# Fitting a nanobody to the LytTR domain of LytT

The surface this nanobody covers is made mostly of strands and loops, with aromatic side chains set among polar and charged ones. It belongs to the HTH LytTR-type domain of the sensory transduction protein LytT from Oceanobacillus iheyensis.

Target: LVVNLDEKMMVIDPNQIGFAAREGRTVKIHFISNEVIETKMNLKELEEKLSGFPFYRPHRSYLVNMDCIKEITPWFNGAYNLVIKDLAESTIPVSRTAAKGLFDALQG

Starting nanobody: QLQLVESGGGLVQAGGSLRLSCTASGSIMWMGWFRQGPGKEREFVAVIDWDDGDTYYVDSVKGRFTISRDNAKNTLYLQMNSLKSEDTAVYYCAAIELYRSNFDYWGKGTRVTVSS

This is the structural model for those sequences.
Amino acid sequence: LVVNLDEKMMVIDPNQIGFAAREGRTVKIHFISNEVIETKMNLKELEEKLSGFPFYRPHRSYLVNMDCIKEITPWFNGAYNLVIKDLAESTIPVSRTAAKGLFDALQG
Amino acid sequence: QLQLVESGGGLVQAGGSLRLSCTASGSIMWMGWFRQGPGKEREFVAVIDWDDGDTYYVDSVKGRFTISRDNAKNTLYLQMNSLKSEDTAVYYCAAIELYRSNFDYWGKGTRVTVSS
């Protein structure tokens, strides 16, 4: 995966990505090391470029590497939280509507 | 790093309405309202996913209270209608920081008193 930064292109191993998040107007790629880079791609474009890897959209603002999920815990009224296998143990929301698809993907 | 400032509390007669506001500084995953009545433990009232706007309420306020937010003003609201004496409490604004799971940030609270 190649990502444009302001003054360089960066070659990324998708297995090192824990999750990506839309933060305001930009998308940030969070590595399992907790390093962060910013991309001009939106989450849909990023998801498409990562189509060969087990990434999932648990929420409209997040894209998660399912191989990096440490635990899934219940949240309010049919929603859930994901804990990522990164150094910070980042927590990512799973919307009510995305939960079934997540569990189906993890079973399959 | 997150700072929360509530306003809008006061004295209101039963059946009346009141609107609480909370202005936040910082990056938010969730915000919500909690309340603590006299001699009681603090309880959940309502929470909102800051980004997608999904809302969740305690059953006792469903249909009467509406949580909302204005992302441009970084402000959380609670519209309280059909108020009852049992709604009397100090209401707290609370937030979960991005990529965290705990409500670690709390306002000082604003008092709501429902009379008669």

All structures and binding outcomes here are computed, not measured. Numbering runs sequentially along each chain rather than by an antibody scheme, and residues are the binder's unless marked as the target's.

At the start, Trp30, Ile96 and Phe103 lie against target Trp75, while Phe44, Val47 and Tyr56 meet target Phe76. Asp49, Asp51 and Asp52 hydrogen-bond to the target's His59–Ser61 loop. Tyr99 nestles among target Phe19, Ala21, His30, Tyr62 and Ile92. Each mutant is built on and compared with the reference, the best design so far.

## Mutant 1: Leu47 and Leu100

With leucine in place of both Val47 and Arg100, predicted target engagement falls sharply. Val47 rests on target Phe76, whereas Arg100 only grazes the target. The mutant has no reliable modelled complex, so the cause stays open.

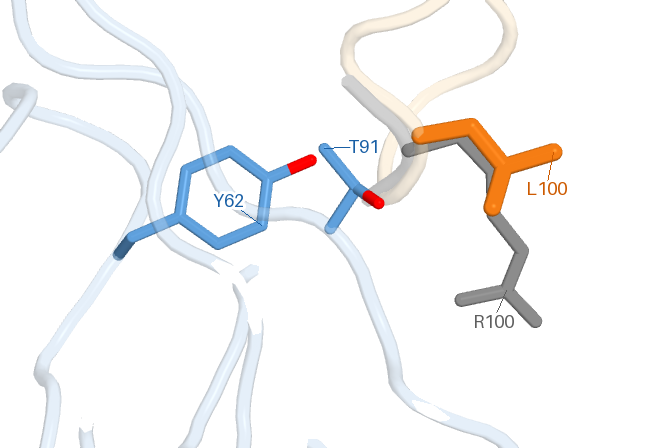
Leucine (orange) in place of Arg100 (gray, old binder overlaid on the new pose), with target Tyr62 and Thr91 (blue). Throughout, dashed lines are the polar contacts of just the one model drawn; the text follows the consensus of the predictions, so the two can differ.

## Mutant 2: His30 and Lys51

Histidine in place of Trp30 and lysine in place of Asp51 tighten the predicted hold, making this the reference. The smaller ring still meets target Trp75. Lys51 trades hydrogen bonds with target Arg60 and Ser61 for one to the target's Arg22 backbone, and lies along target Ser61 and Tyr62. Either swap could supply the gain.

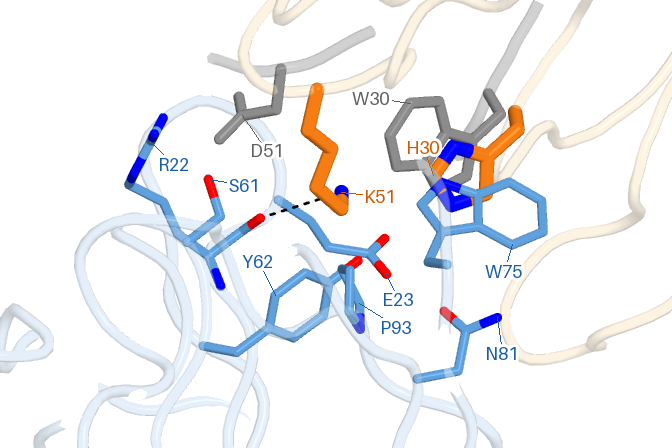
Lysine in place of Asp51 and histidine in place of Trp30, with target Arg22, Ser61, Tyr62 and Trp75.

## Mutant 3: Ala30 and Tyr52

Predicted affinity with alanine in place of His30 and tyrosine in place of Asp52 trails the reference badly. No dependable pose emerges. Plausibly, alanine is too short to cover target Trp75, or tyrosine cannot reproduce Asp52's bonds to target His59 and Arg60.

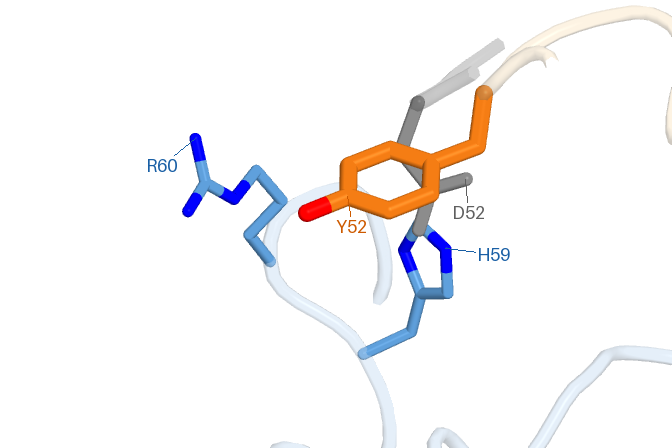
Tyrosine in place of Asp52, with target His59 and Arg60.

## Mutant 4: Tyr29 and Pro98

In the model, tyrosine in place of Met29 and proline in place of Leu98 leave the nanobody worse at binding. Tyr29 keeps methionine's contact with target Pro93 and adds a hydrogen bond to target Asn81. However, Tyr99 loses target Tyr62 and Ile92, perhaps because the neighbouring proline constrains its loop.

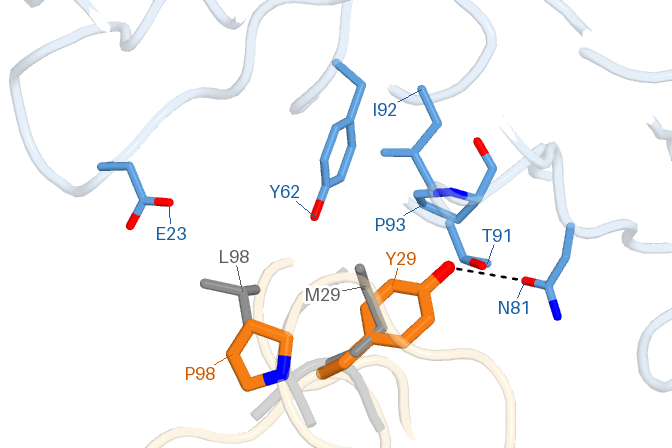
Tyrosine in place of Met29 and proline in place of Leu98, with target Tyr62, Asn81 and Pro93.

## Mutant 5: Met49 and Asn101

Computationally, the mutant with methionine in place of Asp49 and asparagine in place of Ser101 binds comparably to the reference, which stays. Position 49 loses its hydrogen bond to target His59, while the new amide gains one to target Thr91. The two may offset each other.

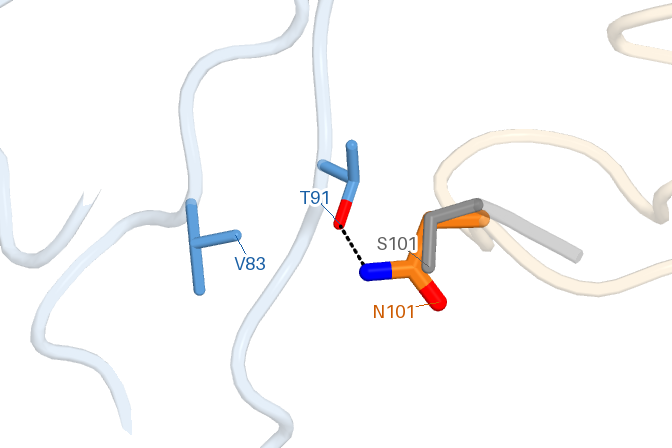
Asparagine in place of Ser101, with target Val83 and Thr91.

## Mutant 6: His49 and Asn99

Carrying histidine in place of Asp49 and asparagine in place of Tyr99, the binder forms a far weaker predicted interaction. It cannot be placed reliably. A small amide probably cannot replace the ring between target Phe19, Tyr62 and Ile92, though His49 may contribute.

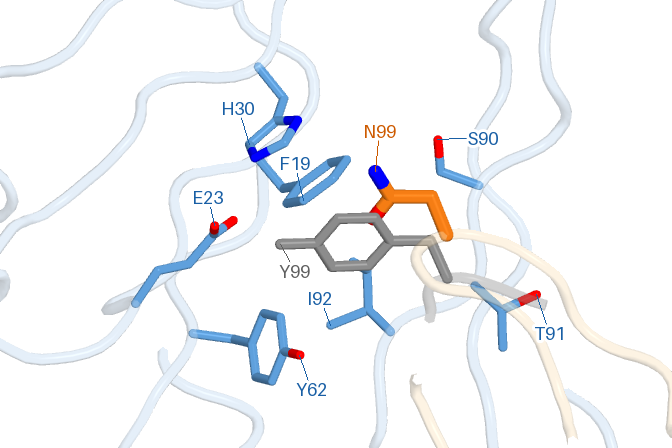
Asparagine in place of Tyr99, with target Phe19, Glu23, Tyr62 and Ile92.

## Mutant 7: Tyr29 and His49

Tyrosine in place of Met29 and histidine in place of Asp49 reduce predicted engagement. Tyr29 again bonds to target Asn81, but positions 49 and 52 both lose their hydrogen bonds to target His59. Disturbing that loop may cost more than the new contacts return.

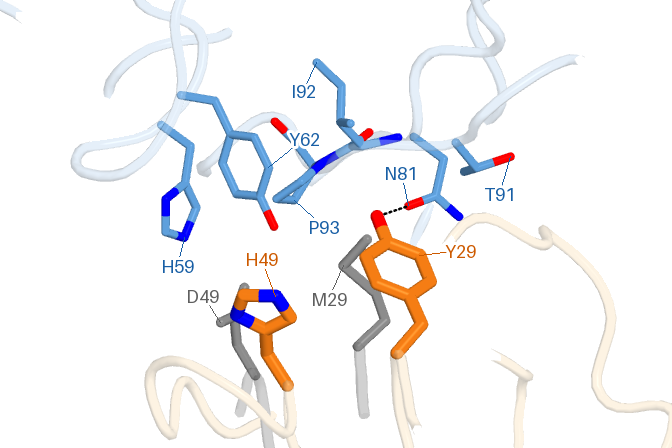
Tyrosine in place of Met29 and histidine in place of Asp49, with target His59, Asn81 and Pro93.

## Mutant 8: Met30 and Trp49

With methionine in place of His30 and tryptophan in place of Asp49, the predicted hold is far looser. The swaps remove a ring from target Trp75 and add bulk where aspartate bonds to target His59. Without a trustworthy pose, neither can be singled out.

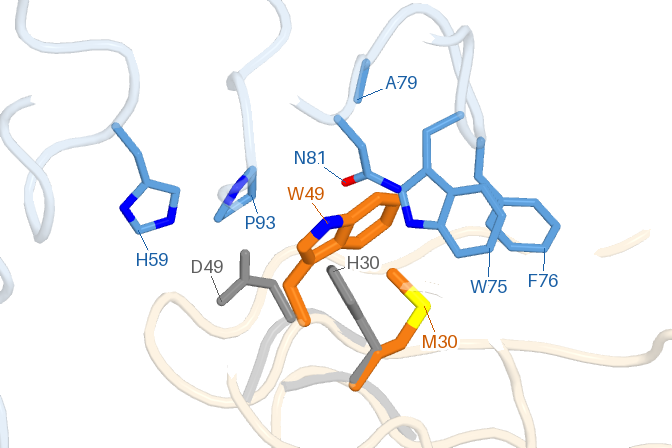
Tryptophan in place of Asp49 and methionine in place of His30, with target His59 and Trp75.

## Mutant 9: Gln29 and Arg102

Predicted affinity with glutamine in place of Met29 and arginine in place of Asn102 exceeds the reference's, and both swaps are kept. Where methionine leans on target Pro93, the amide hydrogen-bonds to target Tyr62 and the target's Thr91 backbone. Neither residue at 102 makes a lasting contact, though an indirect effect is possible.

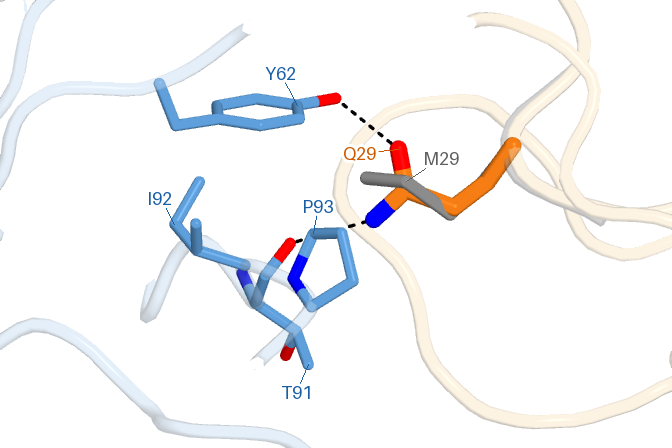
Glutamine in place of Met29, with target Tyr62, Thr91 and Pro93.

## Mutant 10: Ala56 and Trp99

Alanine in place of Tyr56 and tryptophan in place of Tyr99 worsen modelled binding. Ala56 still touches target Phe76 but no longer reaches target Asn77. Trp99 occupies much the same site as tyrosine, but hydrogen-bonds to target Tyr62 instead of target Glu23, and Gln29 loses both its bonds.

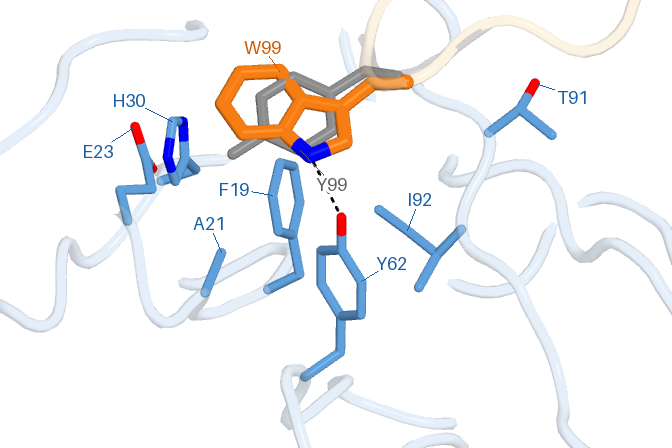
Tryptophan in place of Tyr99, with target Phe19, Glu23 and Tyr62.

## Mutant 11: Tyr29 and Pro101

Computed binding with tyrosine in place of Gln29 and proline in place of Ser101 compares very unfavorably with the reference. No convincing complex results. Both replaced residues contact target Thr91, and proline may also distort the loop carrying Tyr99.

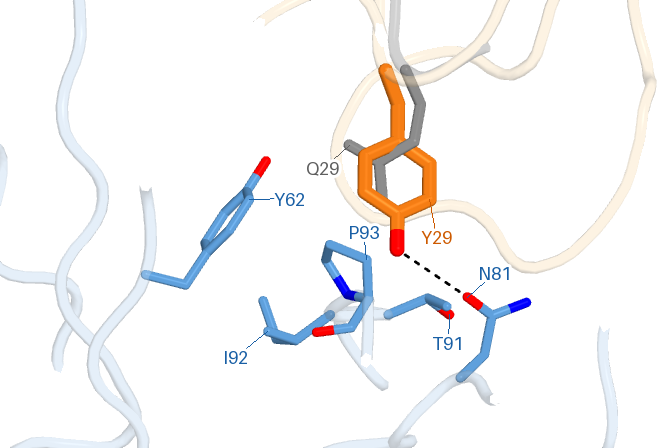
Tyrosine in place of Gln29, with target Tyr62, Asn81 and Thr91.

## Mutant 12: Phe29 and Asp51

Carrying phenylalanine in place of Gln29 and aspartate in place of Lys51, the binder forms a stronger predicted interaction and becomes the reference. Phe29 exchanges hydrogen bonds for packing against target Asn81, Ile92 and Pro93. The restored Asp51 pairs its negative charge with target Arg60 and bonds to target Ser61. Elsewhere, Asp54 gains target Asn77 and Arg96, while Asp49 releases target His59. The two swaps' shares cannot be separated.

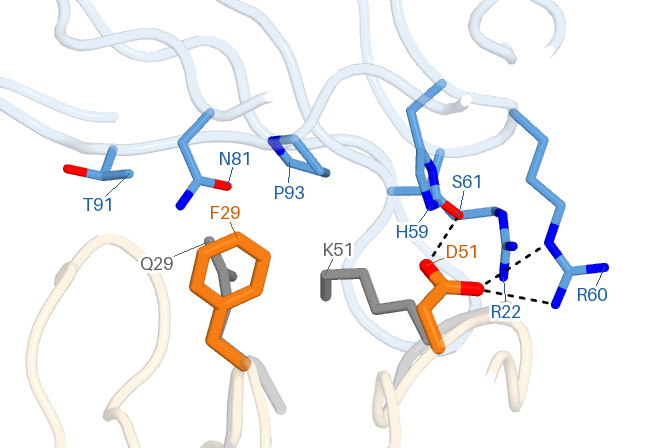
Aspartate in place of Lys51 and phenylalanine in place of Gln29, with target Arg60, Ser61, Asn81 and Pro93.

## Mutant 13: Asn54 and Asn98

Asparagine in place of both Asp54 and Leu98 greatly reduces predicted engagement. There is no reliable pose. A neutral amide cannot keep the salt bridge to target Arg96, while Leu98, which only brushes the target, might matter for loop shape.

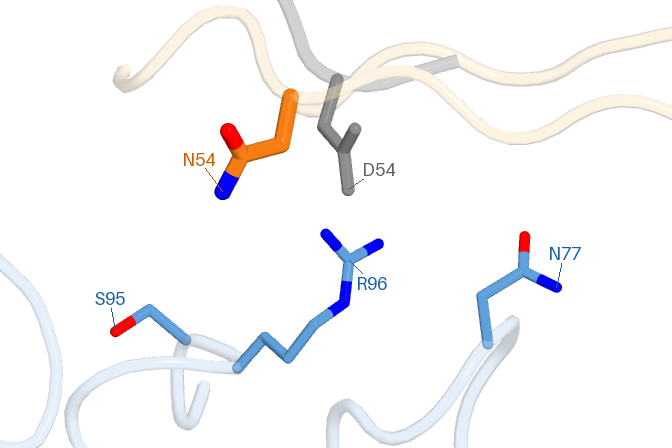
Asparagine in place of Asp54, with target Asn77 and Arg96.

## Mutant 14: Val56 and His101

Valine in place of Tyr56 and histidine in place of Ser101 loosen the predicted hold greatly. His101 adds a hydrogen bond to target Thr91, but positions 54, 55 and 56 all lose target Asn77. The tyrosine may help seat that whole stretch.

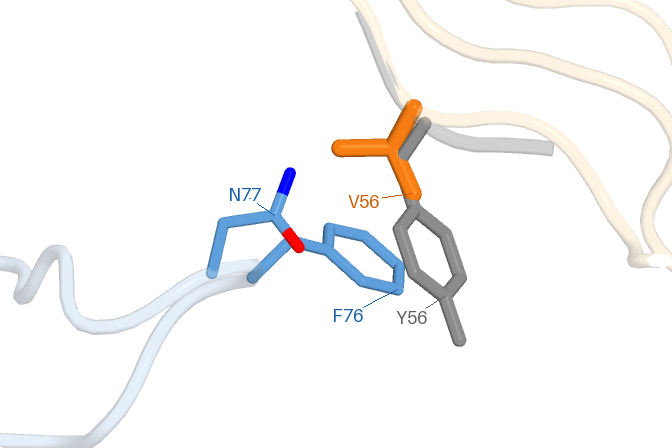
Valine in place of Tyr56, with target Phe76 and Asn77.

## Mutant 15: Pro98 and Pro101

Expected affinity with proline in place of both Leu98 and Ser101 falls far behind the reference. Pro101 retains contact with target Thr91, but Phe29 slips off target Asn81 and Ile92. The contacts hardly explain so large a drop; backbone strain might.

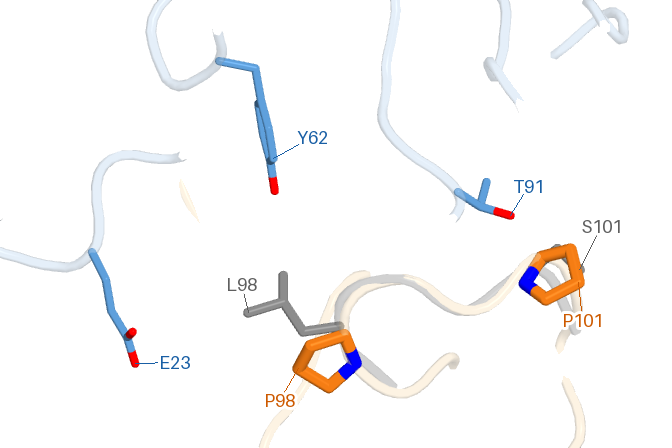
Proline in place of Ser101 and Leu98, with target Glu23, Tyr62 and Thr91.

## Mutant 16: Leu51 and Lys98

In the model, leucine in place of Asp51 and lysine in place of Leu98 leave a much poorer binder. Its placement is uncertain, but leucine has neither the charge to pair with target Arg60 nor a polar side chain for target Ser61.

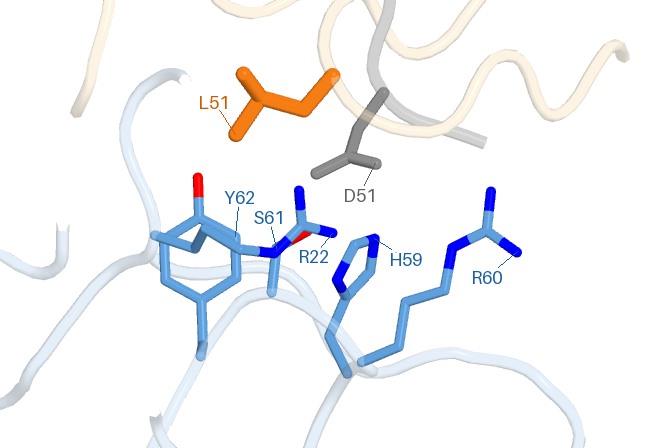
Leucine in place of Asp51, with target His59, Arg60, Ser61 and Tyr62.

## Mutant 17: Leu51 and Phe56

Computed binding with leucine in place of Asp51 and phenylalanine in place of Tyr56 compares unfavorably with the reference. Leu51 merely skims the target loop, although Asp52 takes over the salt bridge to target Arg60. Phe56 keeps target Phe76 but loses target Asn77, suggesting a role for the hydroxyl.

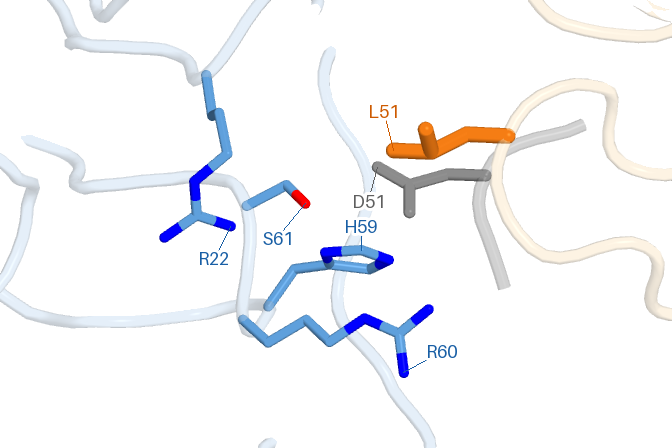
Leucine in place of Asp51, with target Arg22, His59, Arg60 and Ser61.

## Mutant 18: Asn54 and Gln101

With asparagine in place of Asp54 and glutamine in place of Ser101, the predicted interaction roughly matches the reference, and neither swap is kept. Gln101 stays against target Thr91, while Asn54 lets go of target Asn77 and Arg96. Unless glutamine compensates, those bonds seem dispensable, which points toward Asn98 as the trouble in mutant 13.

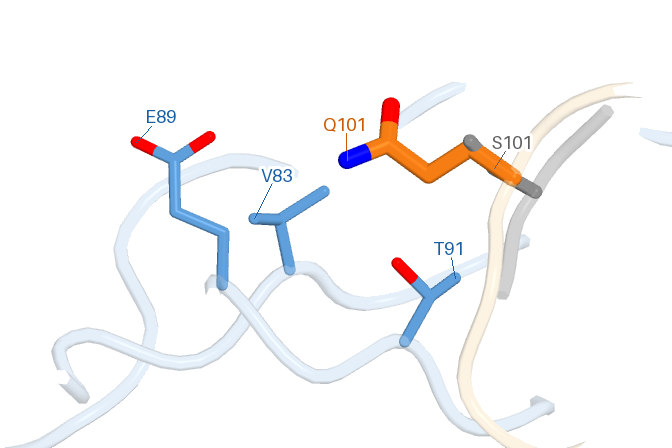
Glutamine in place of Ser101, with target Val83, Glu89 and Thr91.

## Mutant 19: Asn51 and Trp52

Asparagine in place of Asp51 and tryptophan in place of Asp52 cut predicted engagement steeply. Trp52 keeps a hydrogen bond to target His59 and spreads onto target Tyr62 and Pro93, but Asn51 disengages. Extra packing apparently cannot replace two acids near target Arg60.

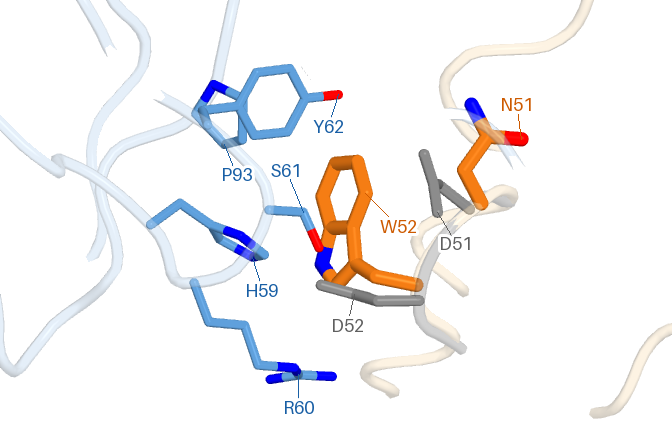
Tryptophan in place of Asp52 and asparagine in place of Asp51, old binder overlaid on the new pose, with target His59 and Arg60.

## The resulting design: Phe29, His30 and Arg102

Mutant 12 is the best overall, with a confidently modelled interface and far better predicted binding than the start.

Final nanobody: QLQLVESGGGLVQAGGSLRLSCTASGSIFHMGWFRQGPGKEREFVAVIDWDDGDTYYVDSVKGRFTISRDNAKNTLYLQMNSLKSEDTAVYYCAAIELYRSRFDYWGKGTRVTVSS

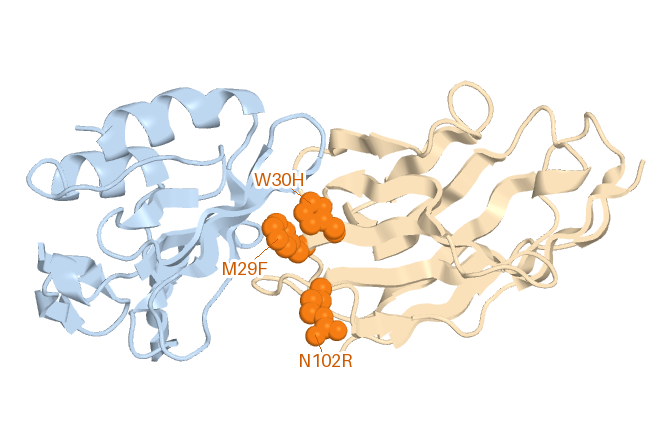
The final complex, target pale blue and binder pale orange, with side chains that differ from the start as orange spheres.

## What this target wants

The predictions favor rings on the target's nonpolar patches: phenylalanine at 29 over target Ile92 and Pro93, histidine at 30 beside Ile96 on target Trp75, and tyrosine at 56 joining Phe44 and Val47 on target Phe76. Tyrosine at 99 combines broad packing with hydrogen bonds to target Glu23 and the target's Thr91 backbone. At the target's His59–Ser61 loop, they favor aspartates at 51 and 52, although lysine at 51 also appears in an improved mutant. Position 101 tolerates serine or an amide.

Because every swap comes paired, the cautions are inferences. The predictions disfavor proline at 98 or 101, other replacements for Leu98, tyrosine at 29, leucine at 51, large rings at 52, and giving up either Tyr56 or Tyr99.